# Mutations in an antibody Fv against a Myxococcia response regulatory domain-containing protein

The target was a response regulatory domain-containing protein from Myxococcia.

Target sequence: MLNCVLAVDDDLDILMAFKDVLELEGHRVLLARGGREALELLGQGERPDVILLDLMMPDGNGWEFRDRQLADASLASIPVVVISGQGVSAREVIALGVDDYLKKPVDVERLLGAVSRFASAREEDVPHA

Starting Fv, numbered sequentially along each chain: VH: QVQLQESGPGLVKPSETLSLTCTVSGFSIEGYFVHWVRQAPGKGLEWLGVINYQDIKAYNTPFTSRLTISVDTSKNQFSLKLSSVTAADTAVYYCARQRTTYLLHWGQGTLVTVSS VL: EIVLTQSPDFQSVTPKEKVTITCRASQSIGRALHWYQQKPDQSPKLLIKHTSILASGIPSRFSGSGSGTDFTLTINSLEAEDAATYYCQQYYGAQWTFGQGTKLEIK

Structure prediction before any mutation:
């Protein structure tokens, strides 16, 4: 299954681990070390099938990225799976309006499952004839 | 194909507990948020709450003392319990699967009447 | 709680007319608003997402606009099949709400 995944995290070791696992499964992987870099890639016309988003980044938190994504009609429908460490409440996760939430350290099987589901979910947005 | 179906008793007596099940097919409950929404006869839609497979959940504030939403992943089912019901709780109850920030897939709804 | 107030509550309309339905939020919600269509005895159907994006399969005669507190659903050249009740829904924060609904009937 060939999907494009944008991974956003300030930790390069985490990004490289995601890239390794996802590319082994045949996905194209885009990496961004922050929300600003992610928005630049999207501004260049990249349209990933799913975004893996770290909420807590030093220079621009994932909340700010999510707000800007939702404000842009061309980006708002791209699925987001949030990846975060401790300290994120259920209320905060629900307020983000994201498709799934994975707690660090990330289980590889759950990561791959989430990516696979949301590539399929994009196809499911087409109404049944 | 994605389907959700609500089931439960159609008649509940005042002061008792309303209990409903949402059975899903065509997708695994894993990875999804599911919402409960109700609609009193002739009235509008009222959001009740949301839950996902990880028991991440929220309730509409007026319902927090009476409402329990739960998930059973082994049965691909969500459940709703509303305690101490009155006639005001008479409604069609829907479950619906979230996609990003909207409800794309809805069940057919089930009418629950609260009457003596 | 964010209250959504739709206007009008009810409108009797003639085919091919332009119809405008409004939704007003009790506080700014940015563009965090969806529209649903519900026909009698049916579940709601997503119509417009994120204020202005048509859901898949929705005819181009439907459009949405607005931001902040004031939002509009427009039906250009109404068709008989558009007789339904329309709801706005906000998703600002963790507490969702729906408007009270606008019922359209064909004359």
């Amino acid at each position: 299954m060939l999907n494009c995944v944008l991974a956003v995290d300030d930790d390069l070791d985490i990004l490289m681990a995601f890239k390794d696992v996802l590319e082994l499964e045949g996905h194209r992987v885009l990496l961004a070390r922050g929300g600003r870099e992610a928005l630049e890639l999207l501004g260049q016309g990249e349209r990933p099938d799913v975004i893996l988003l770290d909420l807590m980044m030093p220079d621009g938190n994932g909340w700010e990225f999510r707000d800007r994504q939702l404000a842009d009609a061309s980006l708002a429908s791209i699925p987001v799976v949030v990846i975060s460490g401790q300290g994120v409440s259920a209320r905060e996760v629900i307020a983000l309006g994201v498709d799934d939430y994975l707690k660090k350290p990330v289980d590889v099987e759950r990561l791959l499952g989430a990516v696979s589901r949301f590539a399929s979910a994009r196809e499911e947005d087409v109404p049944h004839a | 194909q994605v389907q959700l179906q609500e089931s439960g008793p159609g008649l509940v007596k005042p002061s008792e507990t309303l209990s409903l099940t949402c059975t899903v097919s065509g997708f695994s409950i894993e990875g999804y948020f599911v919402h409960w929404v109700r609609q009193a006869p002739g009235k509008g839609l009222e959001w009740l709450g949301v839950i996902n497979y990880q028991d991440i959940k929220a309730y509409n504030t007026p319902f927090t003392s009476r409402l329990t939403i739960s998930v059973d992943t082994s049965k691909n089912q969500f459940s709703l319990k509303l305690s101490s019901v009155t006639a005001a709780d008479t409604a069609v109850y829907y479950c619906a699967r979230q996609r990003t920030t909207y409800l794309l897939h809805w069940g057919q709804g089930t009418l629950v009447t609260v009457s003596s | 709680e964010i209250v959504l107030t739709q206007s009008p509550d009810f409108q009797s309309v003639t085919p091919k007319e332009k119809v405008t339905i409004t939704c007003r939020a009790s506080q700014s919600i940015g563009r965090a608003l969806h529209w649903y269509q519900q026909k009698p005895d049916q579940s709601p159907k997503l119509l417009i997402k994120h204020t202005s994006i048509l859901a898949s399969g929705i005819p181009s005669r439907f459009s949405g606009s607005g931001s902040g507190t004031d939002f509009t659903l427009t039906i250009n050249s109404l068709e008989a099949e558009d007789a339904a009740t329309y709801y706005c829904q906000q998703y600002y924060g963790a507490q969702w709400t729906f408007g009270q609904g606008t019922k359209l009937e064909i004359k």

All structures and outcomes came from computational prediction, and none from an assay.

## Light-chain CDR-L2 and CDR-L3

The first variant had valine in place of light-chain Ile53, and its predicted affinity was about that of the starting design. Both side chains packed against target Ala73, so this CDR-L2 contact apparently did not need the extra carbon of isoleucine. Isoleucine was retained.

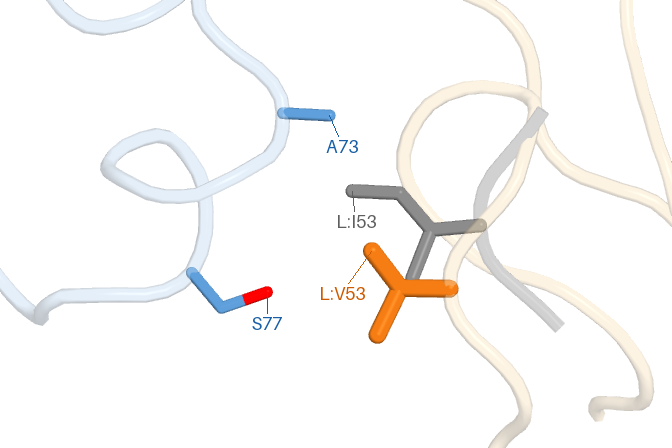
Valine (orange) in place of light-chain Ile53 (gray), with target Ala73 and Ser77 (blue). Each close-up shows one of several predicted models, with close polar atoms joined by dashes; a bond that most other predictions lack is treated as absent in the text.

Threonine in place of light-chain Gly93, together with isoleucine in place of light-chain Gln95, had little effect on modelled target engagement. In CDR-L3, the isoleucine rested against target Arg91, which glutamine had only grazed, while the threonine remained marginal to the interface. Heavy-chain Ile56 lost its contact with target Val93. Neither mutation was kept.

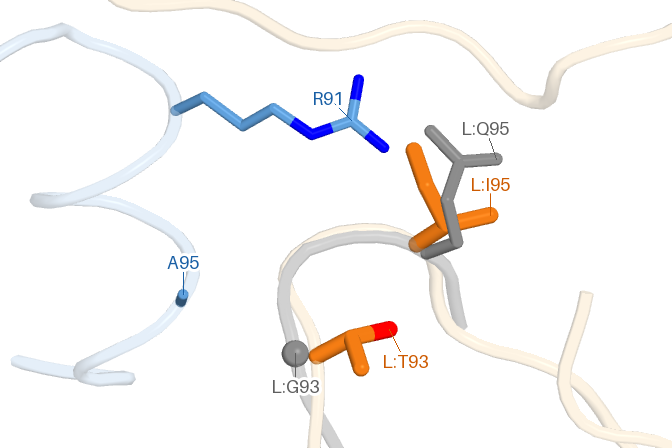
Threonine and isoleucine in place of light-chain Gly93 and Gln95, with target Arg91 and Ala95.

## The CDR3 loops

Asparagine in place of heavy-chain Thr100 boosted predicted binding. This CDR-H3 position kept its backbone hydrogen bond to target Asp99 and added a hydrogen bond to the backbone of target Ala76. The longer amide side chain probably reached a loop that the threonine hydroxyl could not. This variant became the best design so far.

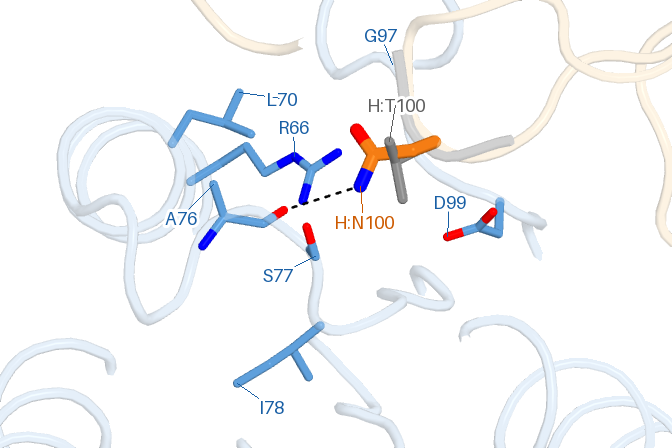
Asparagine in place of heavy-chain Thr100, with target residues including Arg66, Ala76 and Asp99.

With threonine in place of light-chain Gly93 as the only new mutation, binding was predicted to be on par with the best design so far. Glycine had brushed target Ile94 and Ala95, whereas threonine found no lasting partner, and heavy-chain Leu104 lost contact with target Glu124. These contacts seemed to matter little, and glycine stayed.

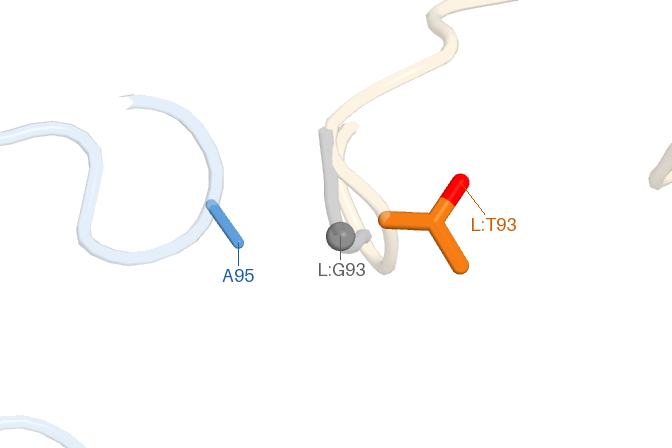
Threonine in place of light-chain Gly93, with target Ala95.

## Heavy-chain CDR-H1 and the CDR2 loops

The variant bearing leucine in place of heavy-chain Gly31 was predicted to engage the target far less tightly than the best design so far, and was discarded. The CDR-H1 glycine had lightly touched target Asp99, Asp100, Arg117 and Phe118. Leucine packed against target Arg117 and heavy-chain Gln54 gained packing on target Tyr101, but heavy-chain Tyr53 lost both its hydrogen bond and its packing with target Asp100. The added bulk probably disturbed a close fit.

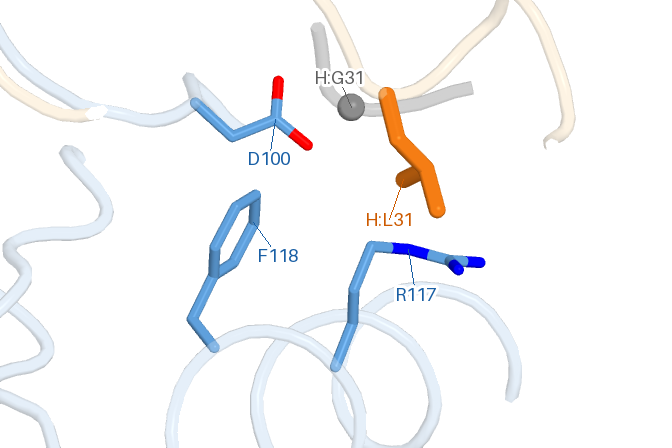
Leucine in place of heavy-chain Gly31, with target Asp100, Arg117 and Phe118.

Aspartate in place of heavy-chain Glu30, combined with glutamate in place of light-chain Ser56, rendered the Fv neither more nor less potent in predicted binding. The shorter aspartate kept a backbone hydrogen bond to target Arg117 but lost the salt bridge to target Arg110. The new glutamate touched target Val126 but, unlike serine, not Asp125, and heavy-chain Leu104 traded target Glu124 for Pro127. Neither mutation was adopted.

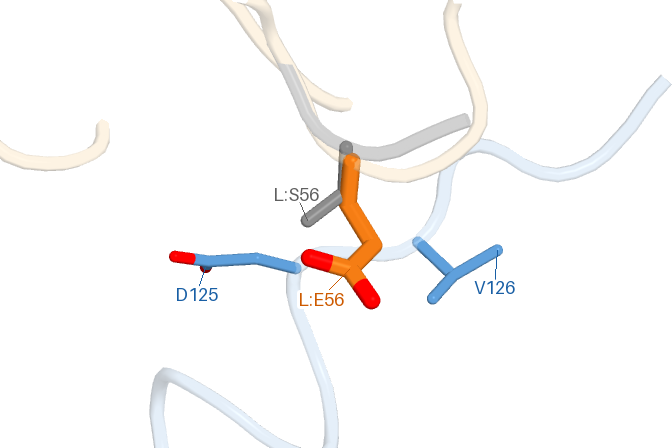
Glutamate in place of light-chain Ser56, with target Asp125 and Val126.

The next variant had methionine in place of heavy-chain Tyr53. Relative to the best design so far, its computed affinity was sharply lowered. The CDR-H2 tyrosine had packed against target Asp100 and hydrogen-bonded to it, whereas methionine, lacking both ring and hydroxyl, held no stable contact. The same interactions had vanished with leucine at heavy-chain position 31, suggesting that they anchored this region. Tyrosine was retained.

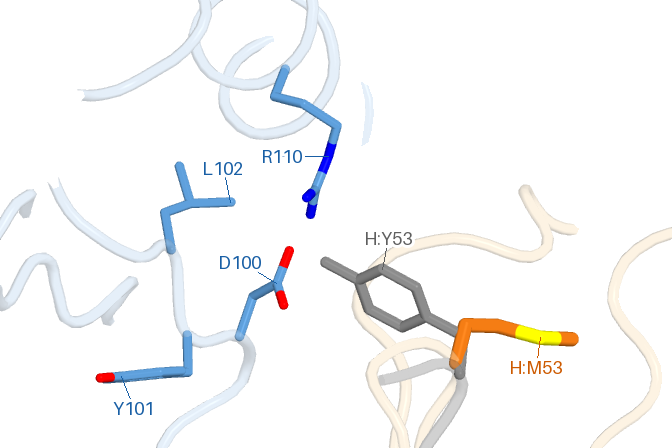
Methionine in place of heavy-chain Tyr53, with target Asp100, Tyr101, Leu102 and Arg110.

## The CDR1 and CDR3 loops of both chains

Valine in place of heavy-chain Ile29, together with lysine in place of light-chain Tyr92, improved modelled target engagement. Neither position contacted the target consistently before or after, so the contacts did not explain the gain. An indirect effect on loop shape or charge was possible, but neither mutation could be credited alone. Both were carried forward.

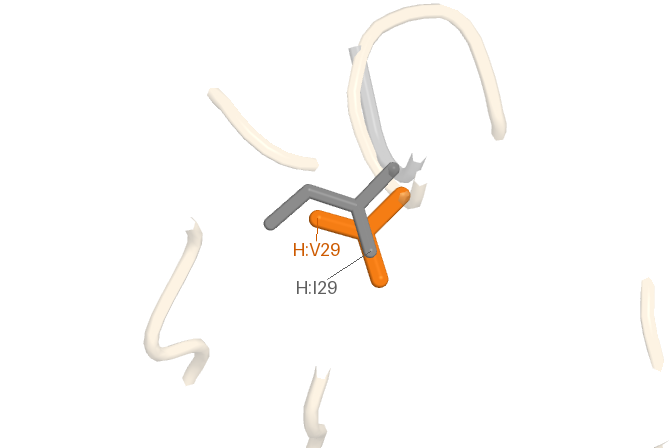
Valine in place of heavy-chain Ile29, with no target residue near enough to be drawn.

Glutamate in place of heavy-chain Arg97 reduced predicted binding and was dropped. Neither residue held a steady target contact in this comparison, although this CDR-H3 arginine had formed a salt bridge with target Glu124 in the starting design. Reversing the charge near acidic target Glu124 and Asp125 may have been unfavorable. Heavy-chain Tyr53 also lost its packing against target Asp100.

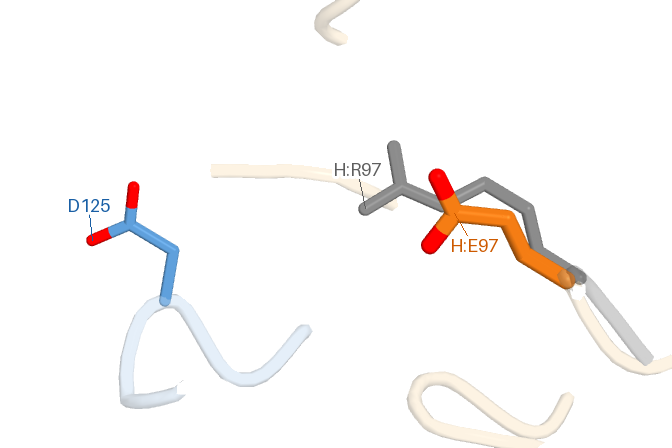
Glutamate in place of heavy-chain Arg97, with target Asp125.

With valine in place of light-chain Ala32, binding was expected to be tighter than in the best design so far. Alanine had made no persistent contact from CDR-L1, whereas valine reached Leu70 on a target helix. Light-chain Tyr91 also gained packing against target Ala95 and Leu96 and a hydrogen bond to the Ala95 backbone. The larger nonpolar side chain plausibly filled a gap and helped seat the tyrosine. The mutation was kept.

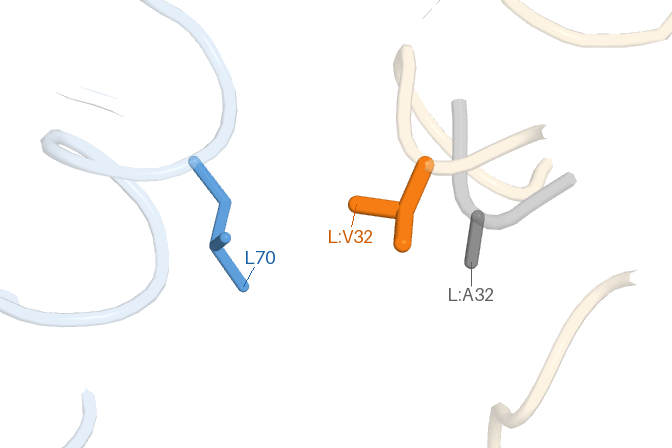
Valine in place of light-chain Ala32, with target Leu70.

## CDR-L3, CDR-L2 and CDR-H3

The variant bearing glutamate in place of light-chain Gly93 was predicted to engage the target about as tightly as the best design so far. Glycine's backbone hydrogen bond to target Arg91 gave way to a glancing contact, with no salt bridge despite the opposite charges. Light-chain Tyr91 also lost its hold on target Ala95. The contacts did not explain why these losses were tolerated, and glycine stayed.

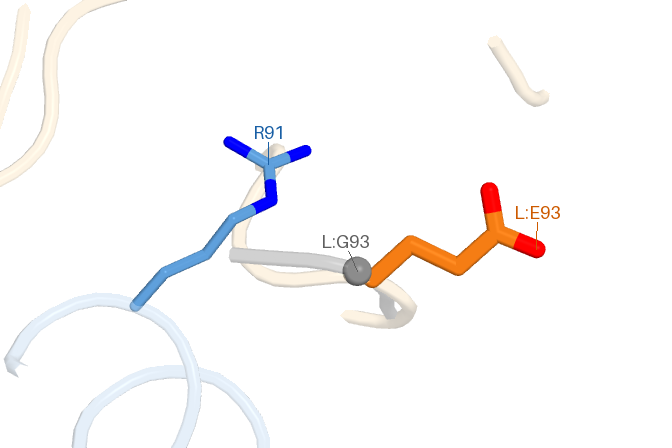
Glutamate in place of light-chain Gly93, with target Arg91.

Glutamine in place of light-chain Ile53 left predicted binding potency essentially unchanged. Packing against target Ala73 was replaced by hydrogen bonds to its backbone and to target Ser77, while heavy-chain Arg99 lost contact with target Ala121. The polar gains apparently only balanced the lost packing, and the mutation was not kept.

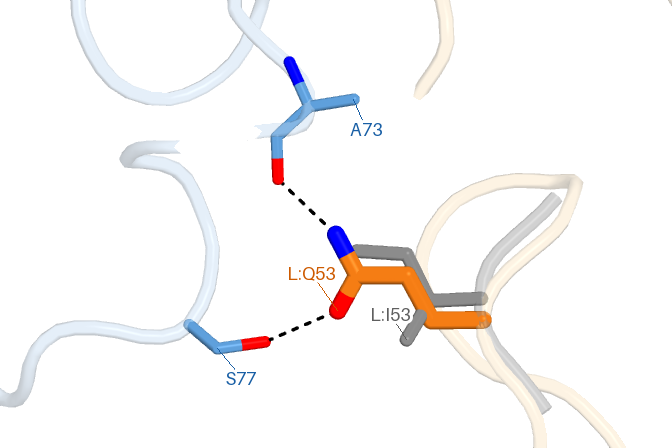
Glutamine in place of light-chain Ile53, with target Ala73 and Ser77.

Another variant had leucine in place of light-chain Gln95. Relative to the best design so far, computed affinity was neither raised nor lowered. Glutamine had lacked a stable contact and leucine only skimmed target Arg91, consistent with a peripheral position. Light-chain Tyr91 gained packing against target Leu70 without evident benefit. Glutamine was retained.

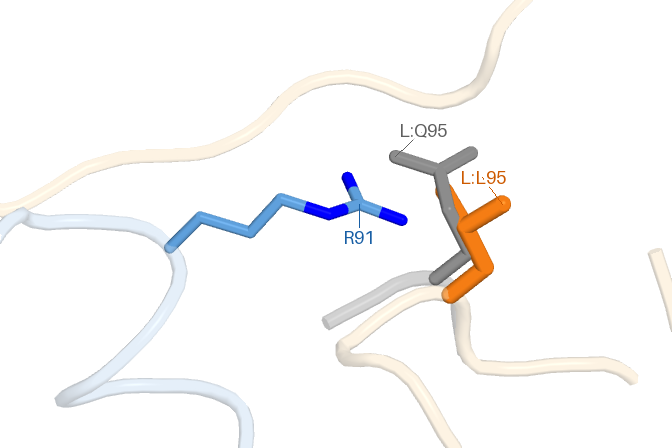
Leucine in place of light-chain Gln95, with target Arg91.

Valine in place of light-chain Ile53, now tested on the best design so far, again gave comparable modelled engagement. This time the shorter side chain scarcely reached target Ala73, further suggesting that this contact contributed little. Isoleucine stayed.

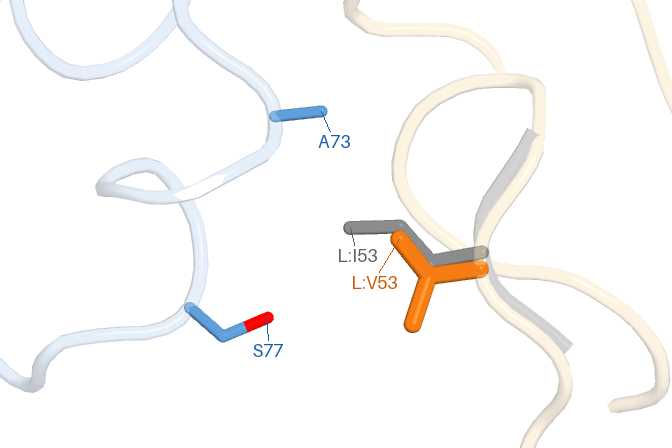
Valine in place of light-chain Ile53, with target Ala73 and Ser77.

Aspartate in place of heavy-chain Thr101, together with tryptophan in place of light-chain Ala94, did not appreciably alter predicted binding. Aspartate preserved the contact with target Gly97, while tryptophan kept target Ala95 and exchanged Ile94 for Arg91. Heavy-chain Gln98 gained a hydrogen bond to the backbone of target Val98, but heavy-chain Arg99 lost one to the backbone of target Ser77, along with packing on target Pro79 and Ala121. Gains and losses may have cancelled, and neither mutation was adopted.

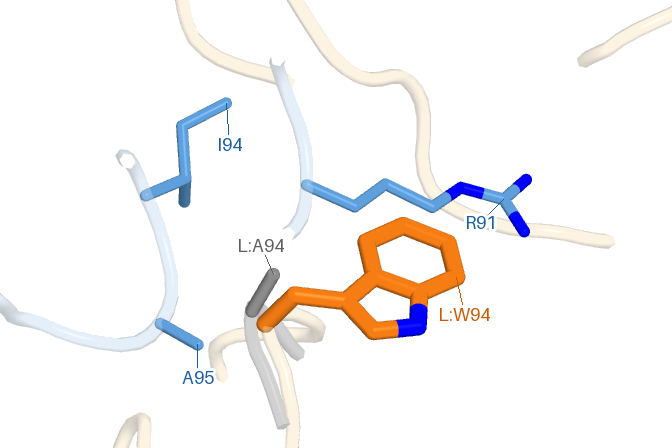
Tryptophan in place of light-chain Ala94, with target Arg91, Ile94 and Ala95.

## The whole interface

The best design overall carried heavy-chain Val29 and Asn100 and light-chain Val32 and Lys92. Its predicted binding was far better than that of the starting design, and its interface was modelled with confidence.

Final sequence: VH: QVQLQESGPGLVKPSETLSLTCTVSGFSVEGYFVHWVRQAPGKGLEWLGVINYQDIKAYNTPFTSRLTISVDTSKNQFSLKLSSVTAADTAVYYCARQRNTYLLHWGQGTLVTVSS VL: EIVLTQSPDFQSVTPKEKVTITCRASQSIGRVLHWYQQKPDQSPKLLIKHTSILASGIPSRFSGSGSGTDFTLTINSLEAEDAATYYCQQYKGAQWTFGQGTKLEIK

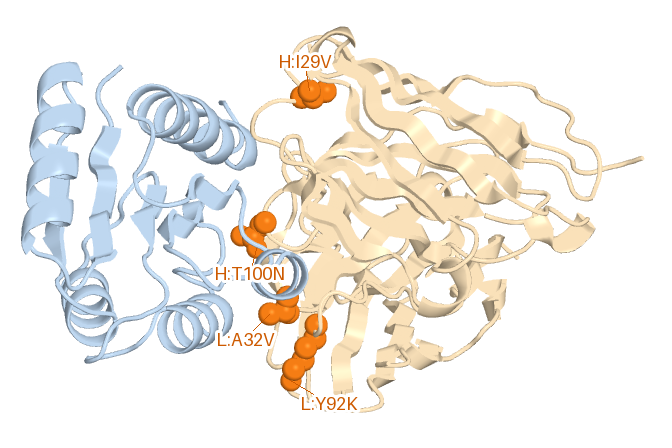
The final complex, with the target pale blue, the Fv pale orange and side chains that differ from the start as orange spheres.

In the heavy chain, the predictions favored polar contacts around target Asp99 and Asp100: a hydrogen-bonding aromatic residue at position 53, a small residue at 31 and an amide at 100, which in the final model bonded to target Arg66 and the Ala76 backbone. Heavy-chain Arg99 formed salt bridges with target Asp99 and Asp125, and nonpolar heavy-chain Val50, Ile56 and Ala58 covered target Ile94, although none of these was mutated.

In the light chain, the predictions favored a compact hydrophobic residue at position 32 against target Leu70, with Tyr91 lying over target Ala95 to Gly97. Light-chain Lys92 was supported only jointly with heavy-chain Val29, and light-chain positions 53, 93 and 95 tolerated substitution without benefit. The predictions disfavored bulk at heavy-chain Gly31, loss of the ring and hydroxyl of heavy-chain Tyr53, and an acidic residue in place of heavy-chain Arg97.